The starting design is a 68-residue minibinder that rests two helices against an SGNH hydrolase-type esterase domain-containing protein from Erysipelotrichaceae.

Starting binder: SSDPVINEQAESLFRNAEFYLALARATTGERRAFFLRMMSERLGSLARAPELEGNPRLRRLQAQRAEF

Target: MIQKKRILCYGDSNTWGFSPYDGHRQARRWTRLLNLDQTEIIEEGLNSRTAIGYDIFQPHKCGYPDFIRALQTHSPLDLVIVMLGTNDLKTCYHYPAVQIANGLRAFVREFLNPTLWESSSMPQLMIVAPILLGEQIPVLGGVAAGFNEYSFEQSKLLSSEIQNAIAPYPVHFFDASTIAFASEADGLHMDEENHQKLAFALRKAILDILPE

The predicted pose of the binder on its target:
Amino acid sequence: MIQKKRILCYGDSNTWGFSPYDGHRQARRWTRLLNLDQTEIIEEGLNSRTAIGYDIFQPHKCGYPDFIRALQTHSPLDLVIVMLGTNDLKTCYHYPAVQIANGLRAFVREFLNPTLWESSSMPQLMIVAPILLGEQIPVLGGVAAGFNEYSFEQSKLLSSEIQNAIAPYPVHFFDASTIAFASEADGLHMDEENHQKLAFALRKAILDILPE
Amino acid sequence: SSDPVINEQAESLFRNAEFYLALARATTGERRAFFLRMMSERLGSLARAPELEGNPRLRRLQAQRAEF
């Protein structure tokens, strides 16, 4: 009997599938477009989720303290994919990219703690650098979602800072910022076309890690 | 609250709610409904804070939301 592979997708609104046009959840979102045989995709996209940004009004949106819960809830797993960091750029946090990247290093360190995996095999881990904020962000002055010009400029540094922060560890890196783009509608969320582009590229990277 | 972090986070939610209100007023149909949902999410987060009970800015925004 062939056992299904289990892939956890832990992320934010660009994993949940928030539509830049009407805010509904897009049926055709990248987690649903991977087209992987004998694979269960476990979705943990949460609108506004941060890597480390703590919002006292929405404490459940901070990813870091919740990450172990998600790993244990969905275990056993073959691959964990984390795409976070975009919401940490909000003006209320005012993080430079390097601090967000150090936060994702902390996710990696928690993941690699062998005591977490005493009952099951440690999965593979992929850290995905998120898409860039769109150029509309500086013009619109922190449009609707609380981003500004600083957020936009720091978004351009996230990919290299994340890659540098996690480079010492035996985990995978994928850069979504070269593959998919924010919609012109809000400078933040992917449209259906960009969800498909991301899914297509991620499918290839996943098959390199978990061959059929 | 006198906590500067809490005050900054509350201010961000207030500004975002006010911005979504302005967008809702400038649009109709599904676009308006979208902006009103975003406004309501911010107001809901603010309303969970006991220290904002009776806050006049929050009450005003809740009343403005209810006009739709």
């Amino acid at each position: 009997m062939i056992q299904k592979k289990r892939i956890l997708c832990y992320g934010d609104s660009n994993t949940w599938g928030f539509s830049p046009y009407d805010g509904h959840r897009q049926a055709r979102r990248w987690t649903r477009l991977l087209n992987l045989d004998q694979t269960e995709i476990i979705e943990e996209g949460l609108n506004s989720r941060t890597a480390i940004g703590y919002d006292i009004f929405q404490p459940h949106k901070c990813g870091y303290p919740d990450f172990i819960r998600a790993l244990q809830t969905h275990s056993p797993l073959d691959l964990v994919i984390v795409m976070l960091g975009t919401n940490d750029l909000k003006t209320c946090y005012h993080y430079p990219a390097v601090q967000i990247a150090n936060g994702l290093r902390a996710f990696v360190r928690e993941f690699l703690n062998p005591t977490l995996w005493e009952s099951s095999s440690m999965p593979q881990l992929m850290i995905v650098a998120p898409i860039l904020l769109g150029e509309q962000i500086p013009v619109l002055g922190g449009v609707a979602a609380g981003f500004n010009e600083y957020s936009f400029e720091q978004s351009k540094l996230l990919s290299s800072e994340i890659q540098n922060a996690i480079a010492p560890y035996p985990v995978h890196f994928f850069d979504a910022s070269t593959i998919a783009f924010a919609s012109e509608a809000d400078g933040l969320h992917m449209d259906e076309e960009n969800h498909q582009k991301l899914a297509f590229a991620l499918r290839k990277a996943i098959l390199d890690i978990l061959p059929e | 609250s006198s906590d500067p972090v809490i005050n900054e986070q509350a201010e961000s939610l207030f500004r975002n709610a006010e911005f979504y209100l302005a967008l809702a007023r400038a649009t109709t149909g599904e676009r308006r409904a979208f902006f009103l949902r975003m406004m309501s999410e911010r107001l809901g987060s603010l309303a969970r804070a006991p220290e904002l009970e009776g806050n006049p800015r929050l009450r005003r925004l809740q009343a403005q939301r209810a006009e739709f």

The binder's first helix lies along the target loop from Tyr54 to Gln58 and reaches the target's Val143 to Ala145. Its second helix meets the target's Gln58 and another loop, from Phe18 to Gly23. All structures and binding effects here are computed, not measured, and may be mistaken.

Problem: Binder Ser45, in the second helix, sits against target Gln58. What does p.Ser45Leu do?

Solution: The modelled interaction gets much stronger, and this design becomes the current lead. Leu45 still meets Gln58, while binder Leu52 loosens its contact with target Phe57. The larger, nonpolar side chain probably fills the space beside this loop better, and leucine also favors a helix.

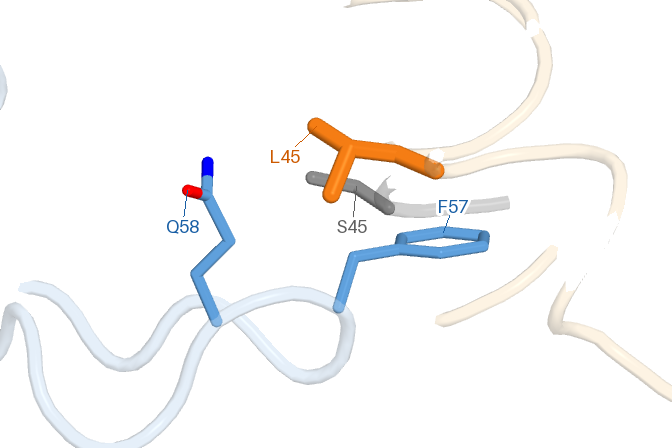
The p.Ser45Leu swap near target Phe57 and Gln58, with the old side chain gray, the new one orange and target residues blue. Here and below, any dashes link polar atoms that lie close in one sampled model; the discussion ignores those that don't recur across predictions.

Problem: In the binder's first helix, Gln9 hydrogen-bonds to the backbone of target Tyr54 and Ile56 and touches Phe57. Binder Asn16 grazes target Ala145 and Gly146. What follows from p.Gln9Arg with p.Asn16Trp?

Solution: The pair is predicted to destabilize the complex greatly, and no reliable binding arrangement emerges. Lost hydrogen bonds or tryptophan's bulk could be responsible, but this design cannot separate the two.

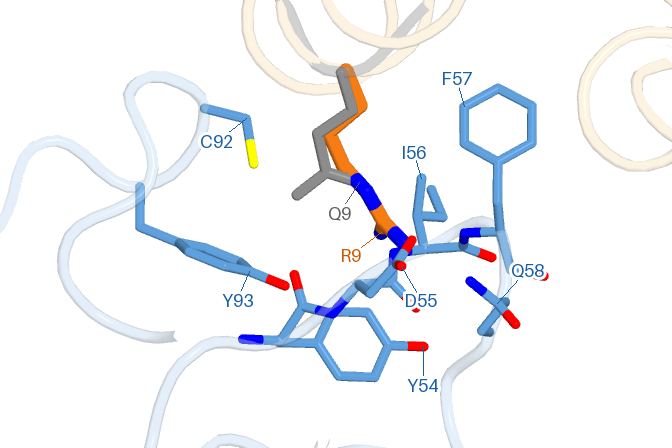
The p.Gln9Arg swap laid onto the earlier pose, with target Tyr54 to Gln58, Cys92 and Tyr93.

Problem: Binder Arg31, in the second helix, hydrogen-bonds to the backbone of target Tyr21. How does p.Arg31Leu fare?

Solution: The modelled interaction gets far weaker, leaving the binder's placement uncertain. Leucine's side chain cannot donate a hydrogen bond, so an anchor to this loop is probably lost.

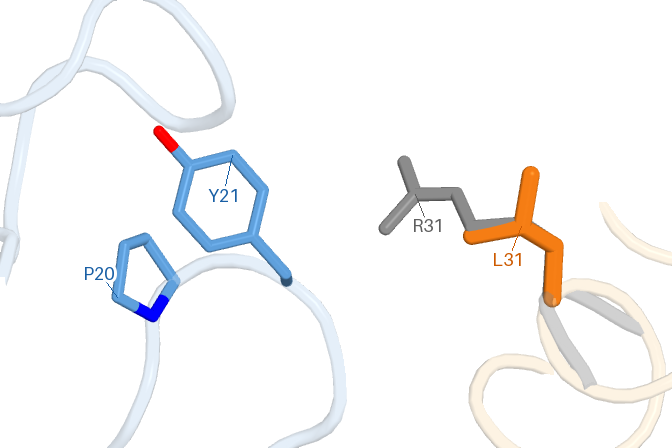
The p.Arg31Leu swap overlaid on the earlier pose, beside target Pro20 and Tyr21.

Problem: Binder Tyr20 lightly brushes target Val143 and Ala145, while binder Arg31 holds the backbone of target Tyr21. What about p.Tyr20Phe with p.Arg31Ile?

Solution: A large destabilization is predicted, with no dependable pose. Isoleucine cannot replace arginine's hydrogen bond, a plausible cause, though removing the tyrosine hydroxyl may also matter.

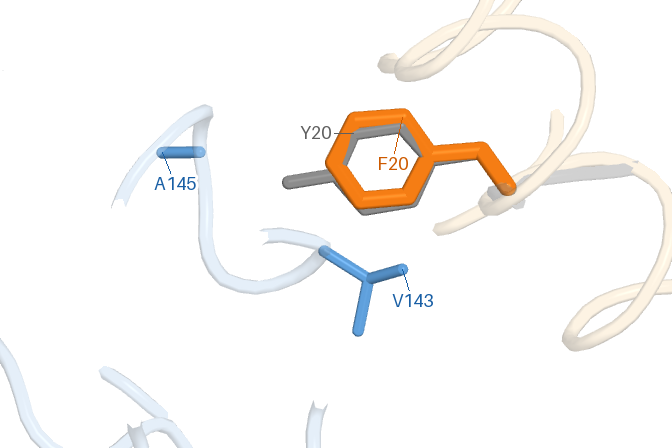
The p.Tyr20Phe swap laid onto the earlier pose, near target Val143 and Ala145.

Problem: Binder Ala10, in the first helix, lies against target Phe57. What is the effect of p.Ala10Leu?

Solution: The modelled interaction gets weaker. Leu10 touches the same residue and gains no other partner, suggesting that a methyl group already fills the available room.

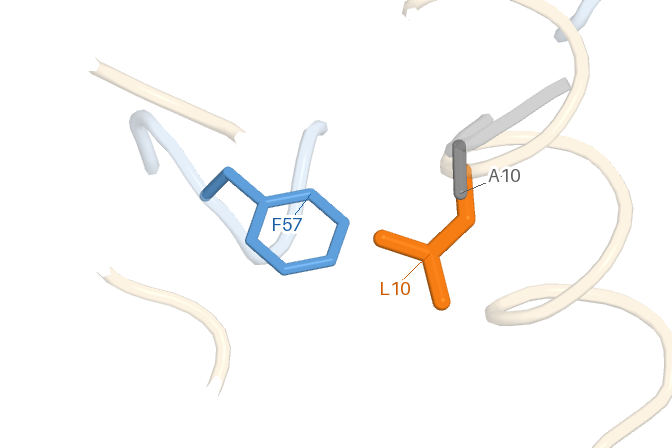
The p.Ala10Leu swap beside target Phe57.

Problem: In the binder's second helix, Arg37 hydrogen-bonds to the backbone of target Asp22, and Leu45 rests on target Gln58. What happens with p.Arg37Met and p.Leu45Lys?

Solution: Together they are predicted to destabilize the complex severely, and the binder cannot be placed reliably. Methionine gives up a hydrogen-bond donor and lysine brings charge to a packing site, so either could contribute.

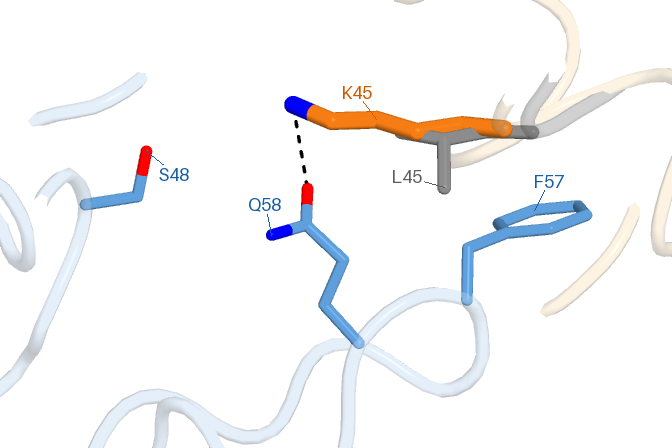
The p.Leu45Lys swap with target Ser48, Phe57 and Gln58.

Problem: Binder Gln9 bonds to the backbone of target Tyr54 and Ile56 and leans on Phe57. How does p.Gln9Leu compare?

Solution: The modelled interaction becomes much weaker. Leu9 touches target Asp55, Phe57 and Cys92, but the hydrogen bonds are gone. Nonpolar contact alone apparently cannot replace them.

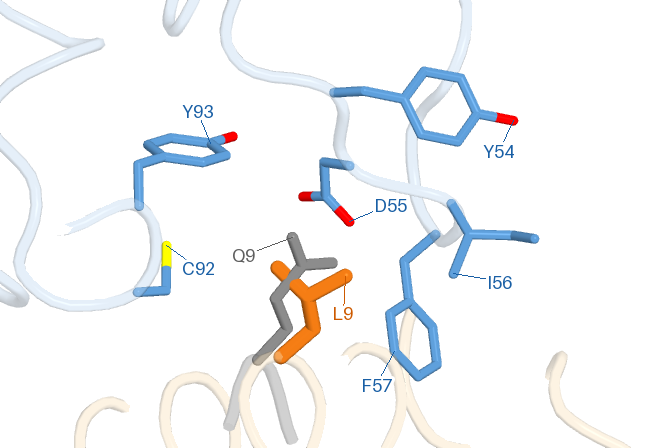
The p.Gln9Leu swap among target Tyr54 to Phe57, Cys92 and Tyr93.

Problem: In the binder's first helix, Glu8 only just reaches target Thr91 and Cys92, and Asn16 skims target Ala145 and Gly146. What do p.Glu8Ile and p.Asn16Glu bring?

Solution: They are predicted to stabilize the complex, and both enter the current lead. Ile8 settles against Cys92, and Glu16 against Ala145 and Gly146. Isoleucine's nonpolar surface and glutamate's longer reach may firm up these marginal contacts, but neither swap can be credited alone.

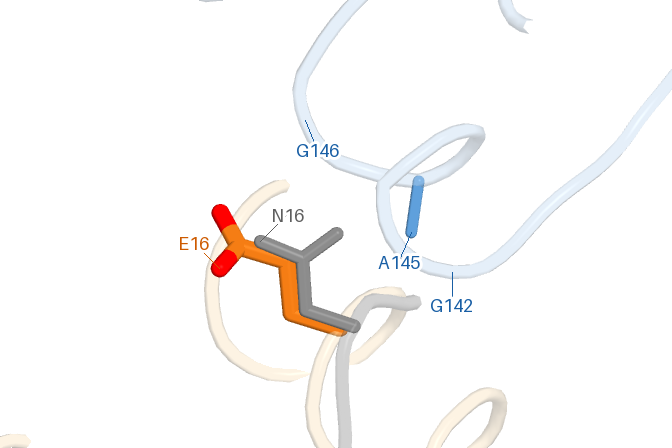
The p.Asn16Glu swap near target Gly142, Ala145 and Gly146.

Problem: Binder Arg37 bonds to the backbone of target Asp22, and Leu52, in a binder loop, grazes target Phe57. What comes of p.Arg37Trp with p.Leu52Val?

Solution: The modelled interaction weakens sharply. Trp37 lies on target Phe18 and Gly23 without the hydrogen bond, and Val52 has no lasting target contact. Binder Ile6 and Gln9 also stop packing against target Ile56. The binder may have shifted, through either swap or both.

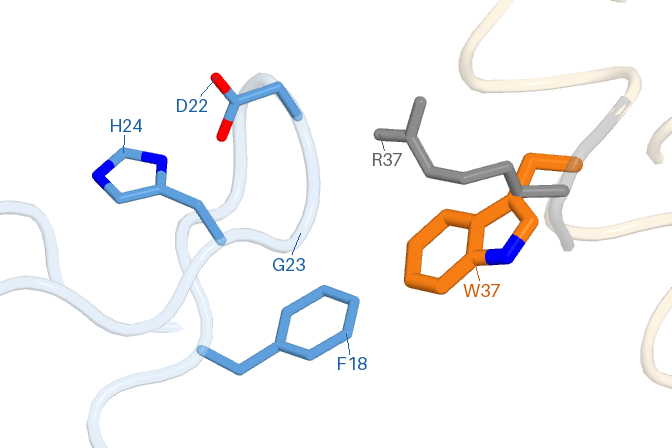
The p.Arg37Trp swap with target Phe18, Asp22, Gly23 and His24.

Problem: Binder Leu45 presses against target Gln58. What does p.Leu45Gly change?

Solution: It is predicted to destabilize the complex greatly, and no trustworthy pose remains. Glycine offers no side chain for packing and may loosen the helix, which fits leucine's earlier advantage over serine.

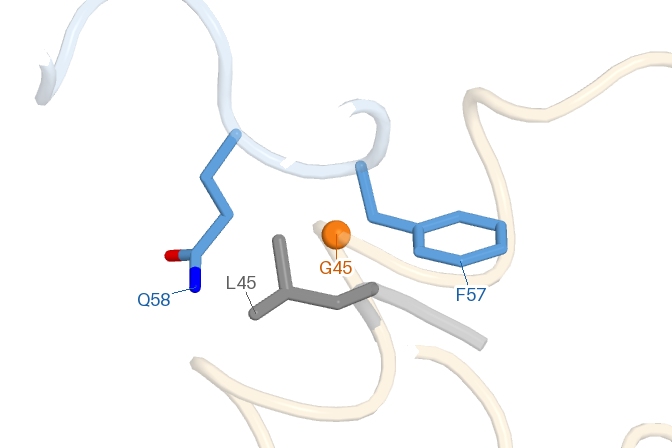
The p.Leu45Gly swap beside target Phe57 and Gln58.

Problem: Binder Ala10 touches target Phe57, while binder Phe34, in the second helix, covers target Phe18, Tyr21, Asp22 and Gly23. How do p.Ala10Gly and p.Phe34Ile fare?

Solution: The modelled interaction gets far weaker, with the binder's position unresolved. Isoleucine may cover the loop less well than a flat ring, and glycine may cost packing and helix stability. Their separate shares are unknown.

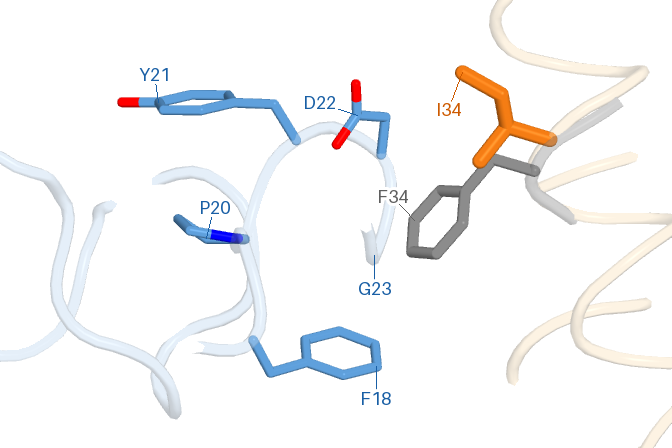
The p.Phe34Ile swap with target Phe18 and Pro20 to Gly23.

Problem: Binder Arg31 reaches the backbone of target Tyr21. What happens with p.Arg31Val?

Solution: The complex is predicted to be much less stable, and no clear pose emerges. Valine, like leucine, is shorter than arginine and nonpolar, again suggesting a need for arginine's reach and hydrogen bonding.

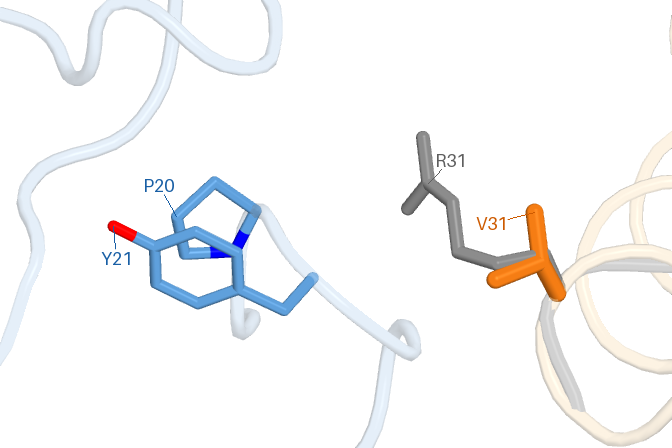
The p.Arg31Val swap overlaid on the earlier pose, near target Pro20 and Tyr21.

Problem: Binder Ile6, early in the first helix, contacts target Ile56. What does p.Ile6Phe do?

Solution: The modelled interaction gets stronger, and the swap joins the current lead. Phe6 spans target Ile56 and Phe57, although binder Gln9 no longer packs against the former, nor binder Ala49 against the latter. The broad ring probably covers this hydrophobic pair well enough to outweigh those losses.

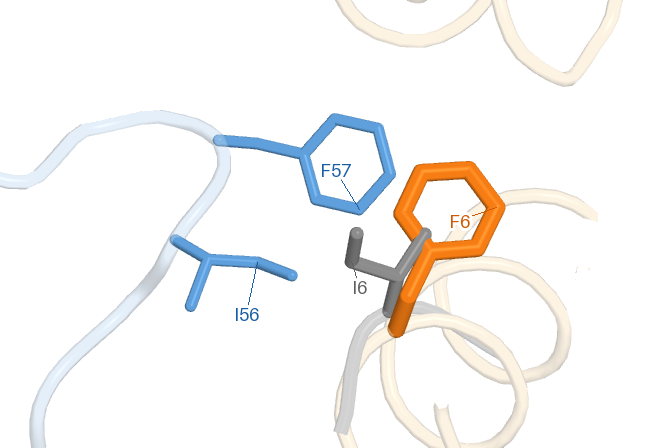
The p.Ile6Phe swap beside target Ile56 and Phe57.

Problem: Binder Leu23, in the first helix, has no consistent target contact. Does p.Leu23His alter the prediction?

Solution: The modelled interaction is essentially unchanged, so the current lead stays. His23 finds no steady partner either, which likely explains the indifference.

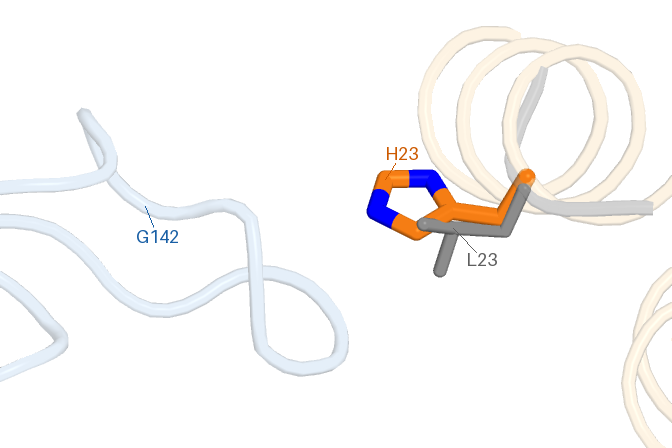
The p.Leu23His swap with target Gly142.

Problem: Gly54, in a binder loop, makes no lasting contact with the target. What follows from p.Gly54Asp?

Solution: Predicted stability stays about level, and the swap is not kept. Asp54 also remains off the interface, where its charge presumably matters little.

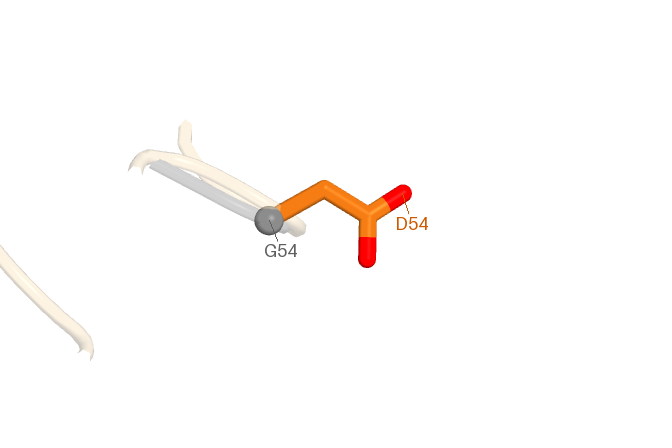
The p.Gly54Asp swap, with no target residue near enough to draw.

Problem: Binder Gln9 still bonds to the backbone of target Tyr54 and Ile56 and touches Phe57. What does p.Gln9Arg do alone?

Solution: The modelled interaction holds about steady, and the current lead keeps glutamine. Arg9 touches target Asp55, Phe57 and Cys92 and forms a salt bridge with Asp55, while binder Val5 gains contact with target Ile56. These gains may offset the lost backbone bonds and the nearby positive charge of target Lys90. This casts suspicion on p.Asn16Trp in the earlier pair, though the surrounding binder has since changed.

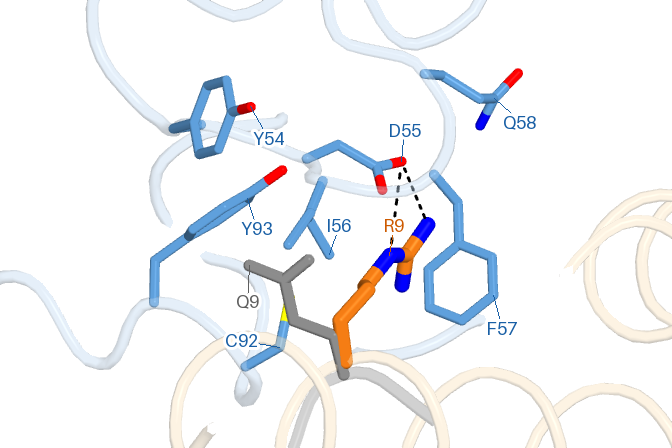
The p.Gln9Arg swap among target Tyr54 to Gln58, Cys92 and Tyr93.

The best design overall carries p.Ile6Phe, p.Glu8Ile, p.Asn16Glu and p.Ser45Leu. Its interface is confidently predicted, and its modelled interaction is far stronger than that of the starting design.

Final binder: SSDPVFNIQAESLFREAEFYLALARATTGERRAFFLRMMSERLGLLARAPELEGNPRLRRLQAQRAEF

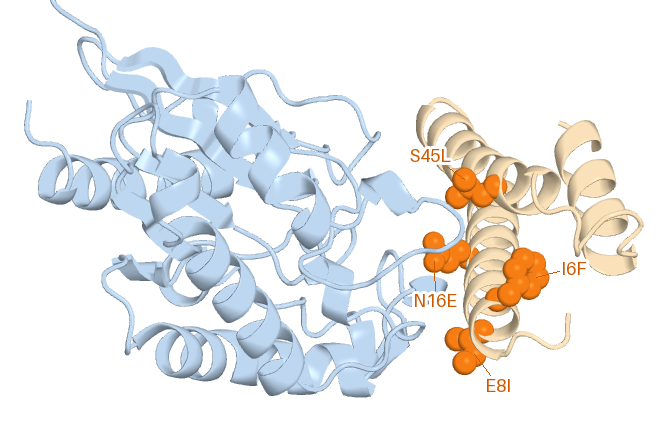
The final complex, with the target pale blue, the binder pale orange and side chains that differ from the start as orange spheres.

For this target, the predictions favor well-fitted nonpolar side chains around its Ile56, Phe57 and Gln58: phenylalanine at binder position 6, a small alanine at 10 and leucine at 45. Binder Leu13 and Leu46 also line target Phe57, though neither is varied here. Isoleucine at binder position 8 and glutamate at 16 are favored as a pair.

The predictions also favor polar anchors. Binder position 9 suits glutamine or arginine, and position 31 suits arginine reaching the backbone of target Tyr21. Binder Phe34 and Arg37 appear worth keeping against that same loop, although the evidence comes only from paired swaps. The binder changes to avoid are leucine at 9 or 10, aliphatic residues at 31, and very small residues at 45.